# Fitting a nanobody to a DUF1330 domain-containing protein

How does a binder grip a surface with few polar side chains to pair with? This site on a DUF1330 domain-containing protein from a Chloroflexota bacterium offers a helical stretch rich in proline and small residues, aliphatic strands and a loop arginine. Every structure and binding effect described here is computed, and none is measured.

The target sequence: MPGYVIVNYNVNDLEAYQKYPPAVGPTIAQYGGKVLVADREVKHVEGSPKQVIVIIEFESEEAAQQWYNSPEYTAVKGLRTSATEGWLAIAKGFVMPKG

The starting nanobody: QVQLQESGGGLVQAGGSLRLSCAASGGLSGSFTAAWFRQAPGKAREFAAGINGAGTRIDYEDSVKGRFTISRDNAKNTMYLQMNSLKPEDTAVYYCAATFNYMLDDFSDEEDFKYWGKGTQVTVSS

Predicted complex (target, then binder):
């Protein structure tokens, strides 16, 4: 069962934020993550979505947790959390019934 | 250590085709953004084509659009450039480039790419 990191945030300090994607990218690759979505101009359809959405697939929920808690990600996490406002969640994948 | 290795260059007559490959090793598995740049004799190196890690965002320089096709095979950690209807003006050293910056949406600035191959020569005779 894949695990998914889903993160949605507004960028409050664009200059500081620009350092985050190149810094976090290697940590994602190191832990087997695959970025499926990275959209800076999320289309507002319903509710109050924030500006940026990123979805990262890992081989399991446990693998996603290992990345998030890793020394490598922990060293760069502040580049996002200090420059943005939003949330990050880890979700389990599910098997879609065929049809 | 991340390494990129180009192959598939060579001599071809105008109107012909070549397929370039760029194999990535040393930790580039997964979601790297990749691009081809080229440097013609006596000119600055310039963007030709780019593709994001998922293969869902692709861009081309105007002069190659419709003739070149970038693609990737993530199981092999390999990016490809299919070059059709080649012209003498396509003669250049072609470089494969990569970055882990998954937010990159403009592939044309070579300073955004951290990893580079040694290049492969493409020569198109008239």
């Amino acid at each position: 069962m894949p695990g998914y990191v889903i993160v949605n945030y507004n960028v409050n300090d664009l200059e500081a934020y620009q350092k985050y994607p190149p810094a976090v990218g290697p940590t994602i690759a190191q832990y087997g993550g695959k970025v499926l979505v990275a959209d800076r101009e999320v289309k507002h359809v319903e509710g109050s979505p924030k500006q940026v959405i990123v979805i990262i697939e890992f081989e399991s929920e446990e693998a996603a947790q290992q990345w998030y808690n890793s020394p490598e990600y922990t060293a760069v996490k502040g580049l996002r959390t200090s420059a943005t406002e939003g949330w990050l969640a880890i979700a389990k994948g599910f098997v879609m019934p065929k049809g | 250590q991340v390494q990129l290795q180009e192959s598939g260059g060579g001599l071809v007559q105008a109107g012909g085709s070549l397929r370039l490959s760029c194999a990535a090793s040393g930790g580039l598995s997964g979601s790297f953004t990749a691009a081809w740049f080229r440097q013609a004799p006596g000119k600055a190196r310039e963007f030709a084509a780019g593709i994001n890690g998922a293969g869902t965002r692709i861009d081309y320089e105007d002069s190659v659009k419709g003739r070149f096709t970038i693609s990737r095979d993530n199981a092999k950690n390999t990016m490809y450039l299919q070059m059709n209807s080649l012209k003498p003006e396509d003669t250049a050293v072609y470089y494969c480039a990569a970055t882990f910056n998954y937010m990159l949406d403009d592939f044309s600035d070579e300073e955004d790419f951290k990893y580079w191959g040694k290049g492969t020569q493409v020569t198109v005779s008239s």

Numbering is sequential along each chain and follows no antibody scheme. Swaps are always in the binder, and each variant is built on and compared with the current lead, the best design so far.

## CDR3 and the target helix

Is the S29L, F100V, Y102W and M103W variant going to bind the target worse? Yes, far worse, by prediction. In the starting design, CDR3 residue Y102 spans the target's helix (P21, V24, G25, I28) and strands (V35, A38, V54), while binder M103 makes a backbone hydrogen bond to target R40. Two tryptophans may crowd this area, but the variant has no reliable pose to inspect.

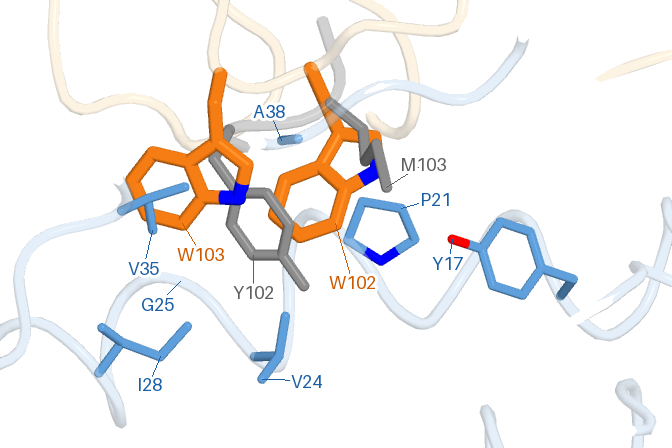
Y102W and M103W near target P21, I28 and V35, with old side chains gray, new ones orange and target residues blue. Dashes in these pictures mark polar contacts in a single prediction; only those that persist from model to model count as bonds in the text.

Would S29I, A34L and F100Y disrupt binding? Yes, predicted binding is severely disrupted. In the current lead, F100 lies against target G25, P26 and A29, binder S29 grazes target A29, and binder A34 makes no lasting contact. The variant cannot be placed with confidence, so the cause stays open.

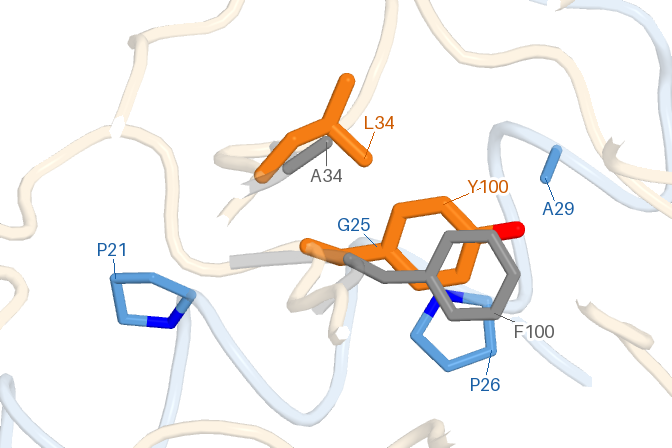
F100Y and A34L, with target P21, G25, P26 and A29.

Would S31H, Y102F and D105E be expected to raise or lower binding? Lower it, most likely. In CDR1, histidine loses the serine's hydrogen bond to the backbone of target V35. Binder F102 gives up target P21 and G25, while E105 keeps the salt bridge to target R40. Either loss could contribute.

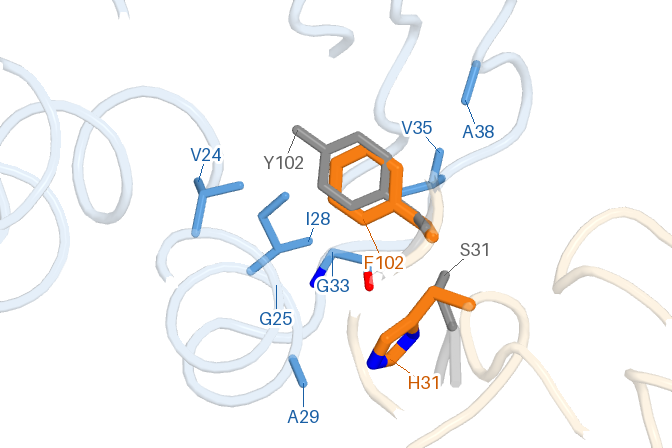
Y102F and S31H, with target I28, A29 and V35.

Do S29T, A54P, F100I and D105G reduce the binder's hold? Yes, the modelled hold is greatly reduced, and no dependable pose emerges. Glycine removes the carboxylate that pairs with target R40, and isoleucine replaces a flat ring on the target helix with a branched chain. Both are plausible costs.

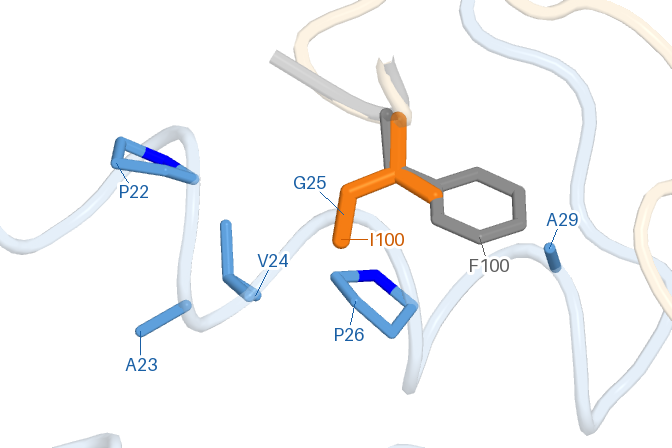
F100I beside target G25, P26 and A29, with the variant laid onto the earlier pose.

If G27L, F100W and Y102N were the only differences, would binding remain the same? No, it is predicted to fall sharply. Binder G27 only brushes target A29, whereas Y102 sits among nonpolar side chains that probably suit a small, polar asparagine poorly. The variant's placement is too uncertain to confirm this.

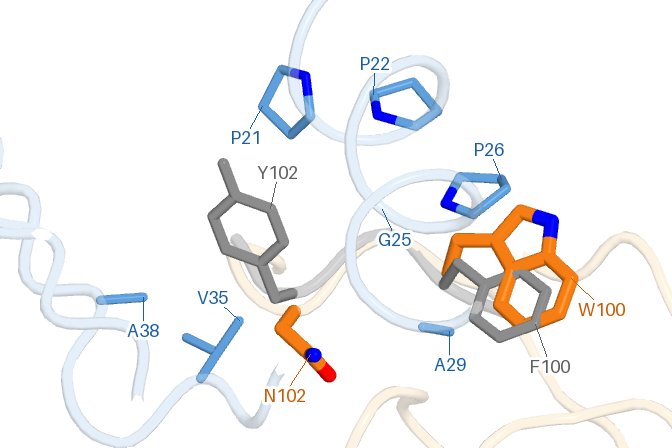
Y102N and F100W laid onto the earlier pose, with target G25, P26 and V35.

## CDR2 and the target strands

What do S31H, G53L, A54L and F100Y do to the strength of the complex? They strengthen it in the prediction, and all four carry forward in the current lead. Binder G53 and A54 have little to do with the target, but L53 now meets target V35, and L54 meets target L36 and V37. Binder Y100 keeps the helix contacts, while H31 trades target K34 and V35 for A29. Leucines covering aliphatic strand residues are a likely source of the gain, though no variant isolates them.

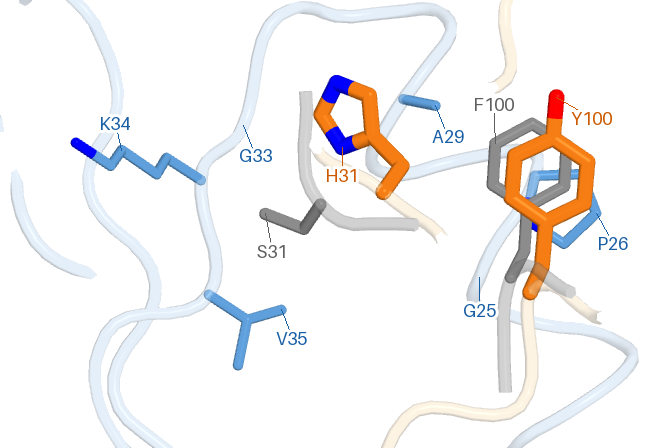
F100Y and S31H, with target G25, P26, A29 and V35.

## CDR3 between the prolines and the arginine

Is the N101D, Y102F and F113Y variant going to bind worse? Yes, it is expected to. Binder D101 touches target P21 and P22 as the asparagine does, F102 keeps the tyrosine's partners, and position 113 stays off the target. The contacts do not explain the drop.

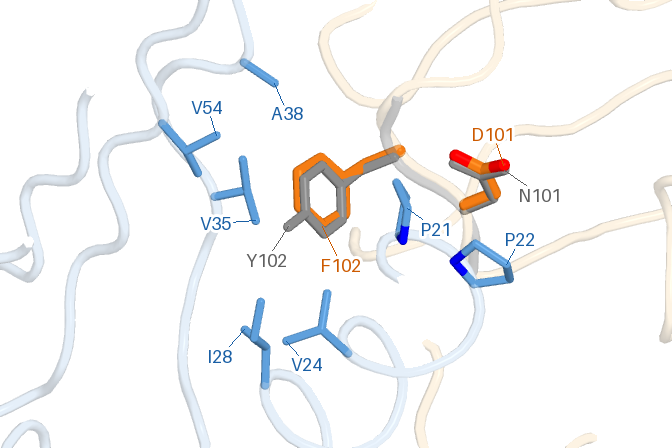
Y102F and N101D, with target P21, P22, I28 and V35.

Would G30F, Y102F and D105E disrupt binding? Yes, computed binding suffers. Binder E105 still rests against target R40 but lacks the aspartate's salt bridge. The ring at binder position 102 keeps its contacts, and F30 finds none. The lost bridge or the loss of a flexible glycine might matter.

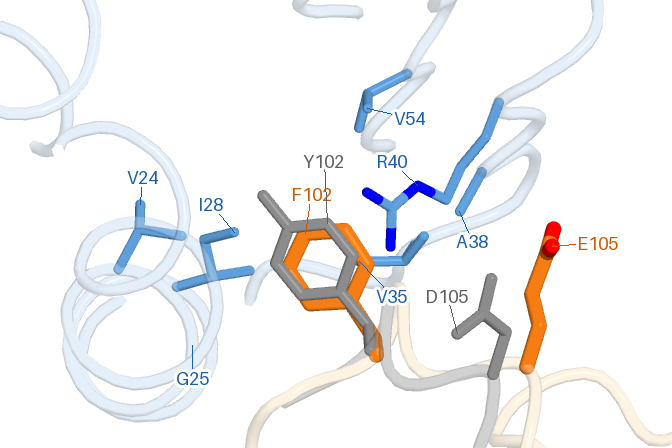
Y102F and D105E, with target V35, A38 and R40.

Would N101D, Y102F and D105E together raise or lower binding? Raise it, the prediction says, and this variant becomes the current lead. The contacts offer no clear reason: binder D101 stays on the prolines, F102 loses target G25, Y100 loses target A29, and E105 touches target R40 without a salt bridge. Either the three swaps work only together, or F113Y and G30F burden the previous two variants.

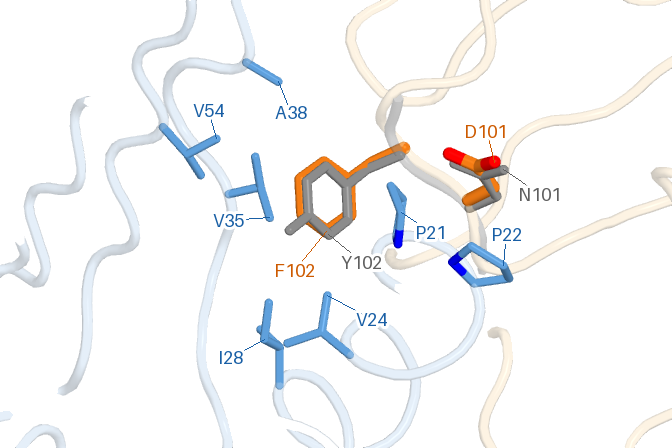
Y102F and N101D, with target P21, P22, V24 and A38.

## CDR1 and the rim of the site

Do L28K, G30F and F113Y loosen the binder's hold? Yes, the predicted hold is much weaker. Binder K28 gains a hydrogen bond to the backbone of target Q30, where leucine has no steady contact, and Y100 regains target A29. Neither F30 nor Y113 engages the target, so any cost from them is presumably indirect, perhaps through loop shape.

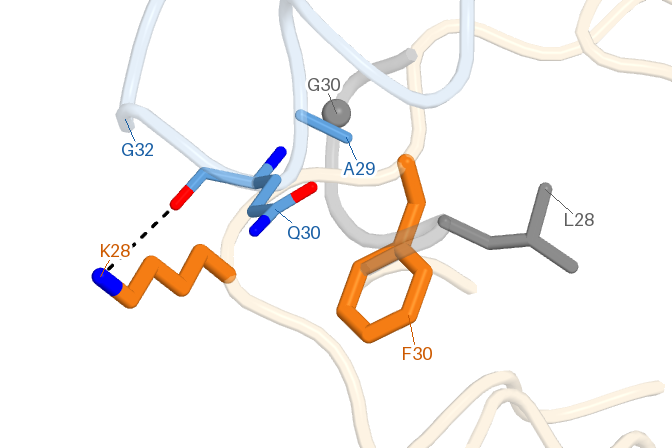
L28K and G30F near target A29 and Q30, with the old binder laid onto the new pose.

With only H31Y, T99D, D101N and E105D changed, would binding stay the same? No, a large decrease is predicted. Binder Y31 adds target K34 and a hydrogen bond to the backbone of target G33, while positions 99 and 101 keep their contacts. Binder D105 restores the salt bridge to target R40 but lies near target E41, where repulsion may offset it.

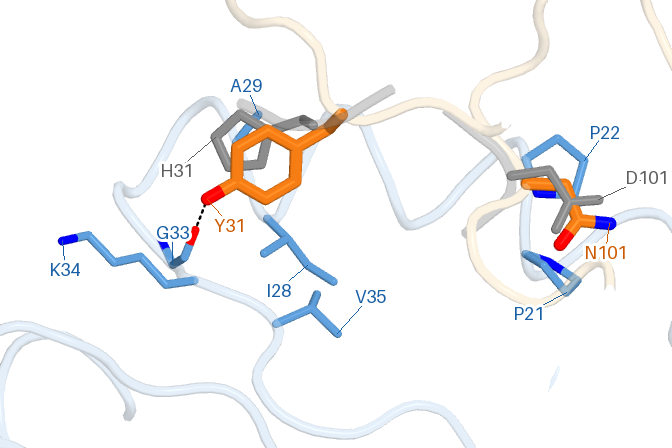
H31Y and D101N, with target P21, P22, G33 and K34.

What do H31Y, L53V, D101N and F113W do to the complex? They weaken it greatly, as modelled. The shorter V53 no longer reaches target V35, and binder L54 loses target V37. Binder Y31 shifts from target A29 to K34, and L28 picks up target A29 and Q30. These rim contacts may be a poor exchange for strand coverage.

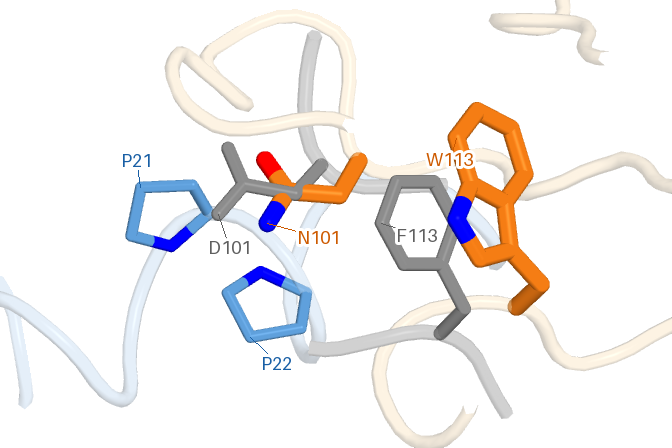
D101N and F113W, with target P21 and P22.

Is the L28K, G30F and I58T variant going to bind worse? Yes, it is computed to be far worse. Binder K28, S29 and H31 gain hydrogen bonds to the target backbone at Q30, G33 and G25 respectively, while F30 and T58 make no steady contact. Binder L54 again loses target V37, suggesting that a shifted CDR1 comes at the expense of CDR2.

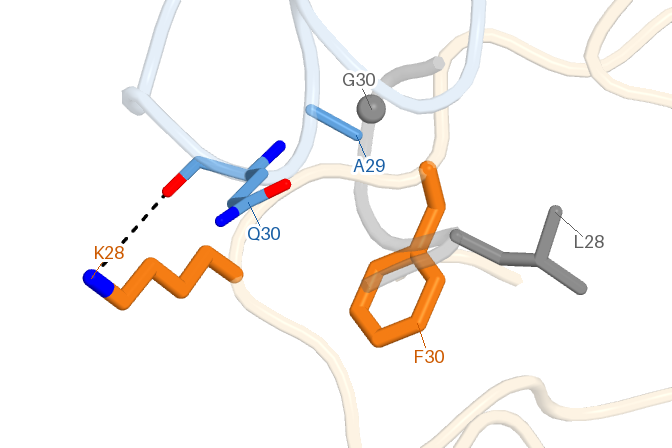
L28K and G30F beside target A29 and Q30, with the old binder laid onto the new pose.

## The nonpolar centre and its surroundings

Would A34L, R57S and K114S disrupt binding? Yes, predicted binding declines. None of these positions steadily touches the target before or after, and binder L28 even gains target A29. The contacts leave this result unexplained.

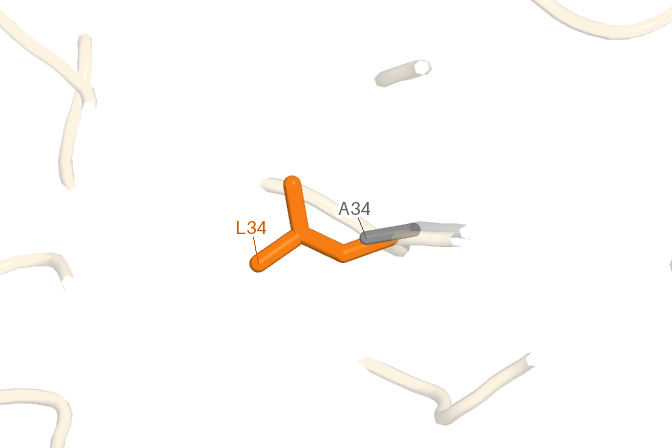
A34L, with no target residue close enough to draw.

Would L54K, D101A, F102K and M103L be expected to raise or lower binding? Lower it, most likely by a wide margin. In the current lead, L54 covers target L36 and V37, and F102 sits among target V24, I28, V35, A38 and V54. Burying charged lysines there would probably be costly, although no trustworthy pose is available.

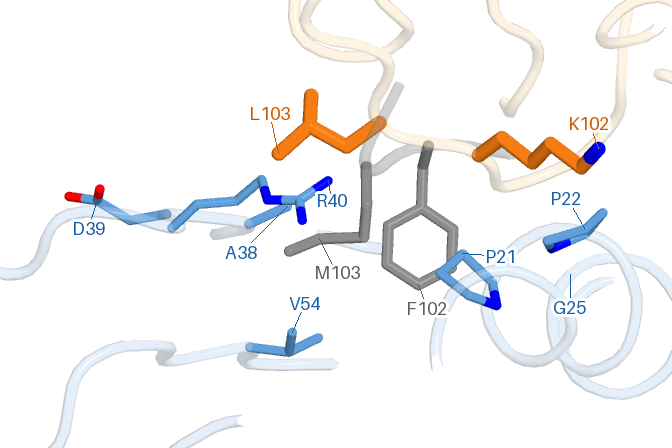
F102K and M103L laid onto the earlier pose, with target P21, A38, R40 and V54.

Do G30F, A34L and D109N reduce the binder's hold? Yes, the computed hold is reduced. Neither the old nor the new residues stay in contact with the target. Binder L28 gains target Q30 and F102 gains target G25, so the cost may lie within the nanobody itself.

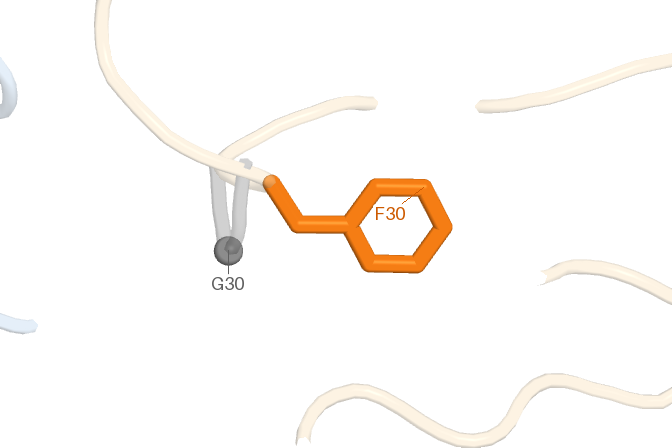
G30F, with no target residue near enough to show.

## The whole interface

The best design overall carries S31H, G53L, A54L, F100Y, N101D, Y102F and D105E. It is predicted to bind far better than the start, with a confidently modelled interface.

Its sequence: QVQLQESGGGLVQAGGSLRLSCAASGGLSGHFTAAWFRQAPGKAREFAAGINLLGTRIDYEDSVKGRFTISRDNAKNTMYLQMNSLKPEDTAVYYCAATYDFMLEDFSDEEDFKYWGKGTQVTVSS

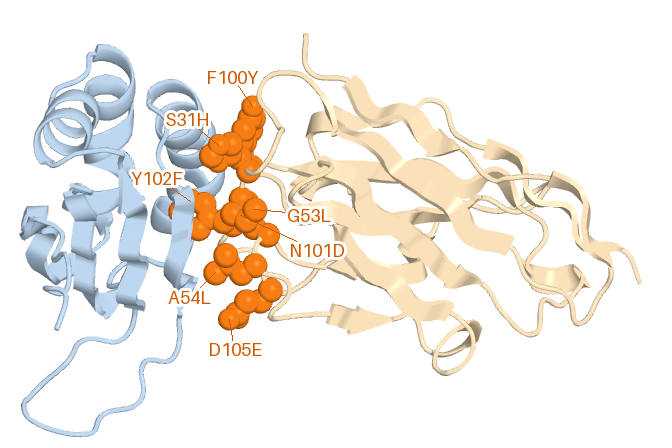
The final complex, with the target pale blue, the binder pale orange and side chains that differ from the start as orange spheres.

What does this target want from a binder? The predictions favor nonpolar coverage of both helix and strands. That means leucines at binder positions 53 and 54 over target V35, L36 and V37, Y100 against target G25 and P26, and a phenyl ring at 102 between helix and strands. Binder M103 adds packing and a backbone hydrogen bond to target R40, and H31 meets target A29. Acidic D101 by the prolines and E105 by the arginine are favored as a set with F102, with no salt bridge required.

The predictions disfavor variants with polar or charged residues at binder positions 54 and 102, a shorter side chain at 53, or added bulk at 30, 34 and 113, though these swaps always come with others. Extra hydrogen bonds from CDR1 to the rim do not rescue the variants that gain them.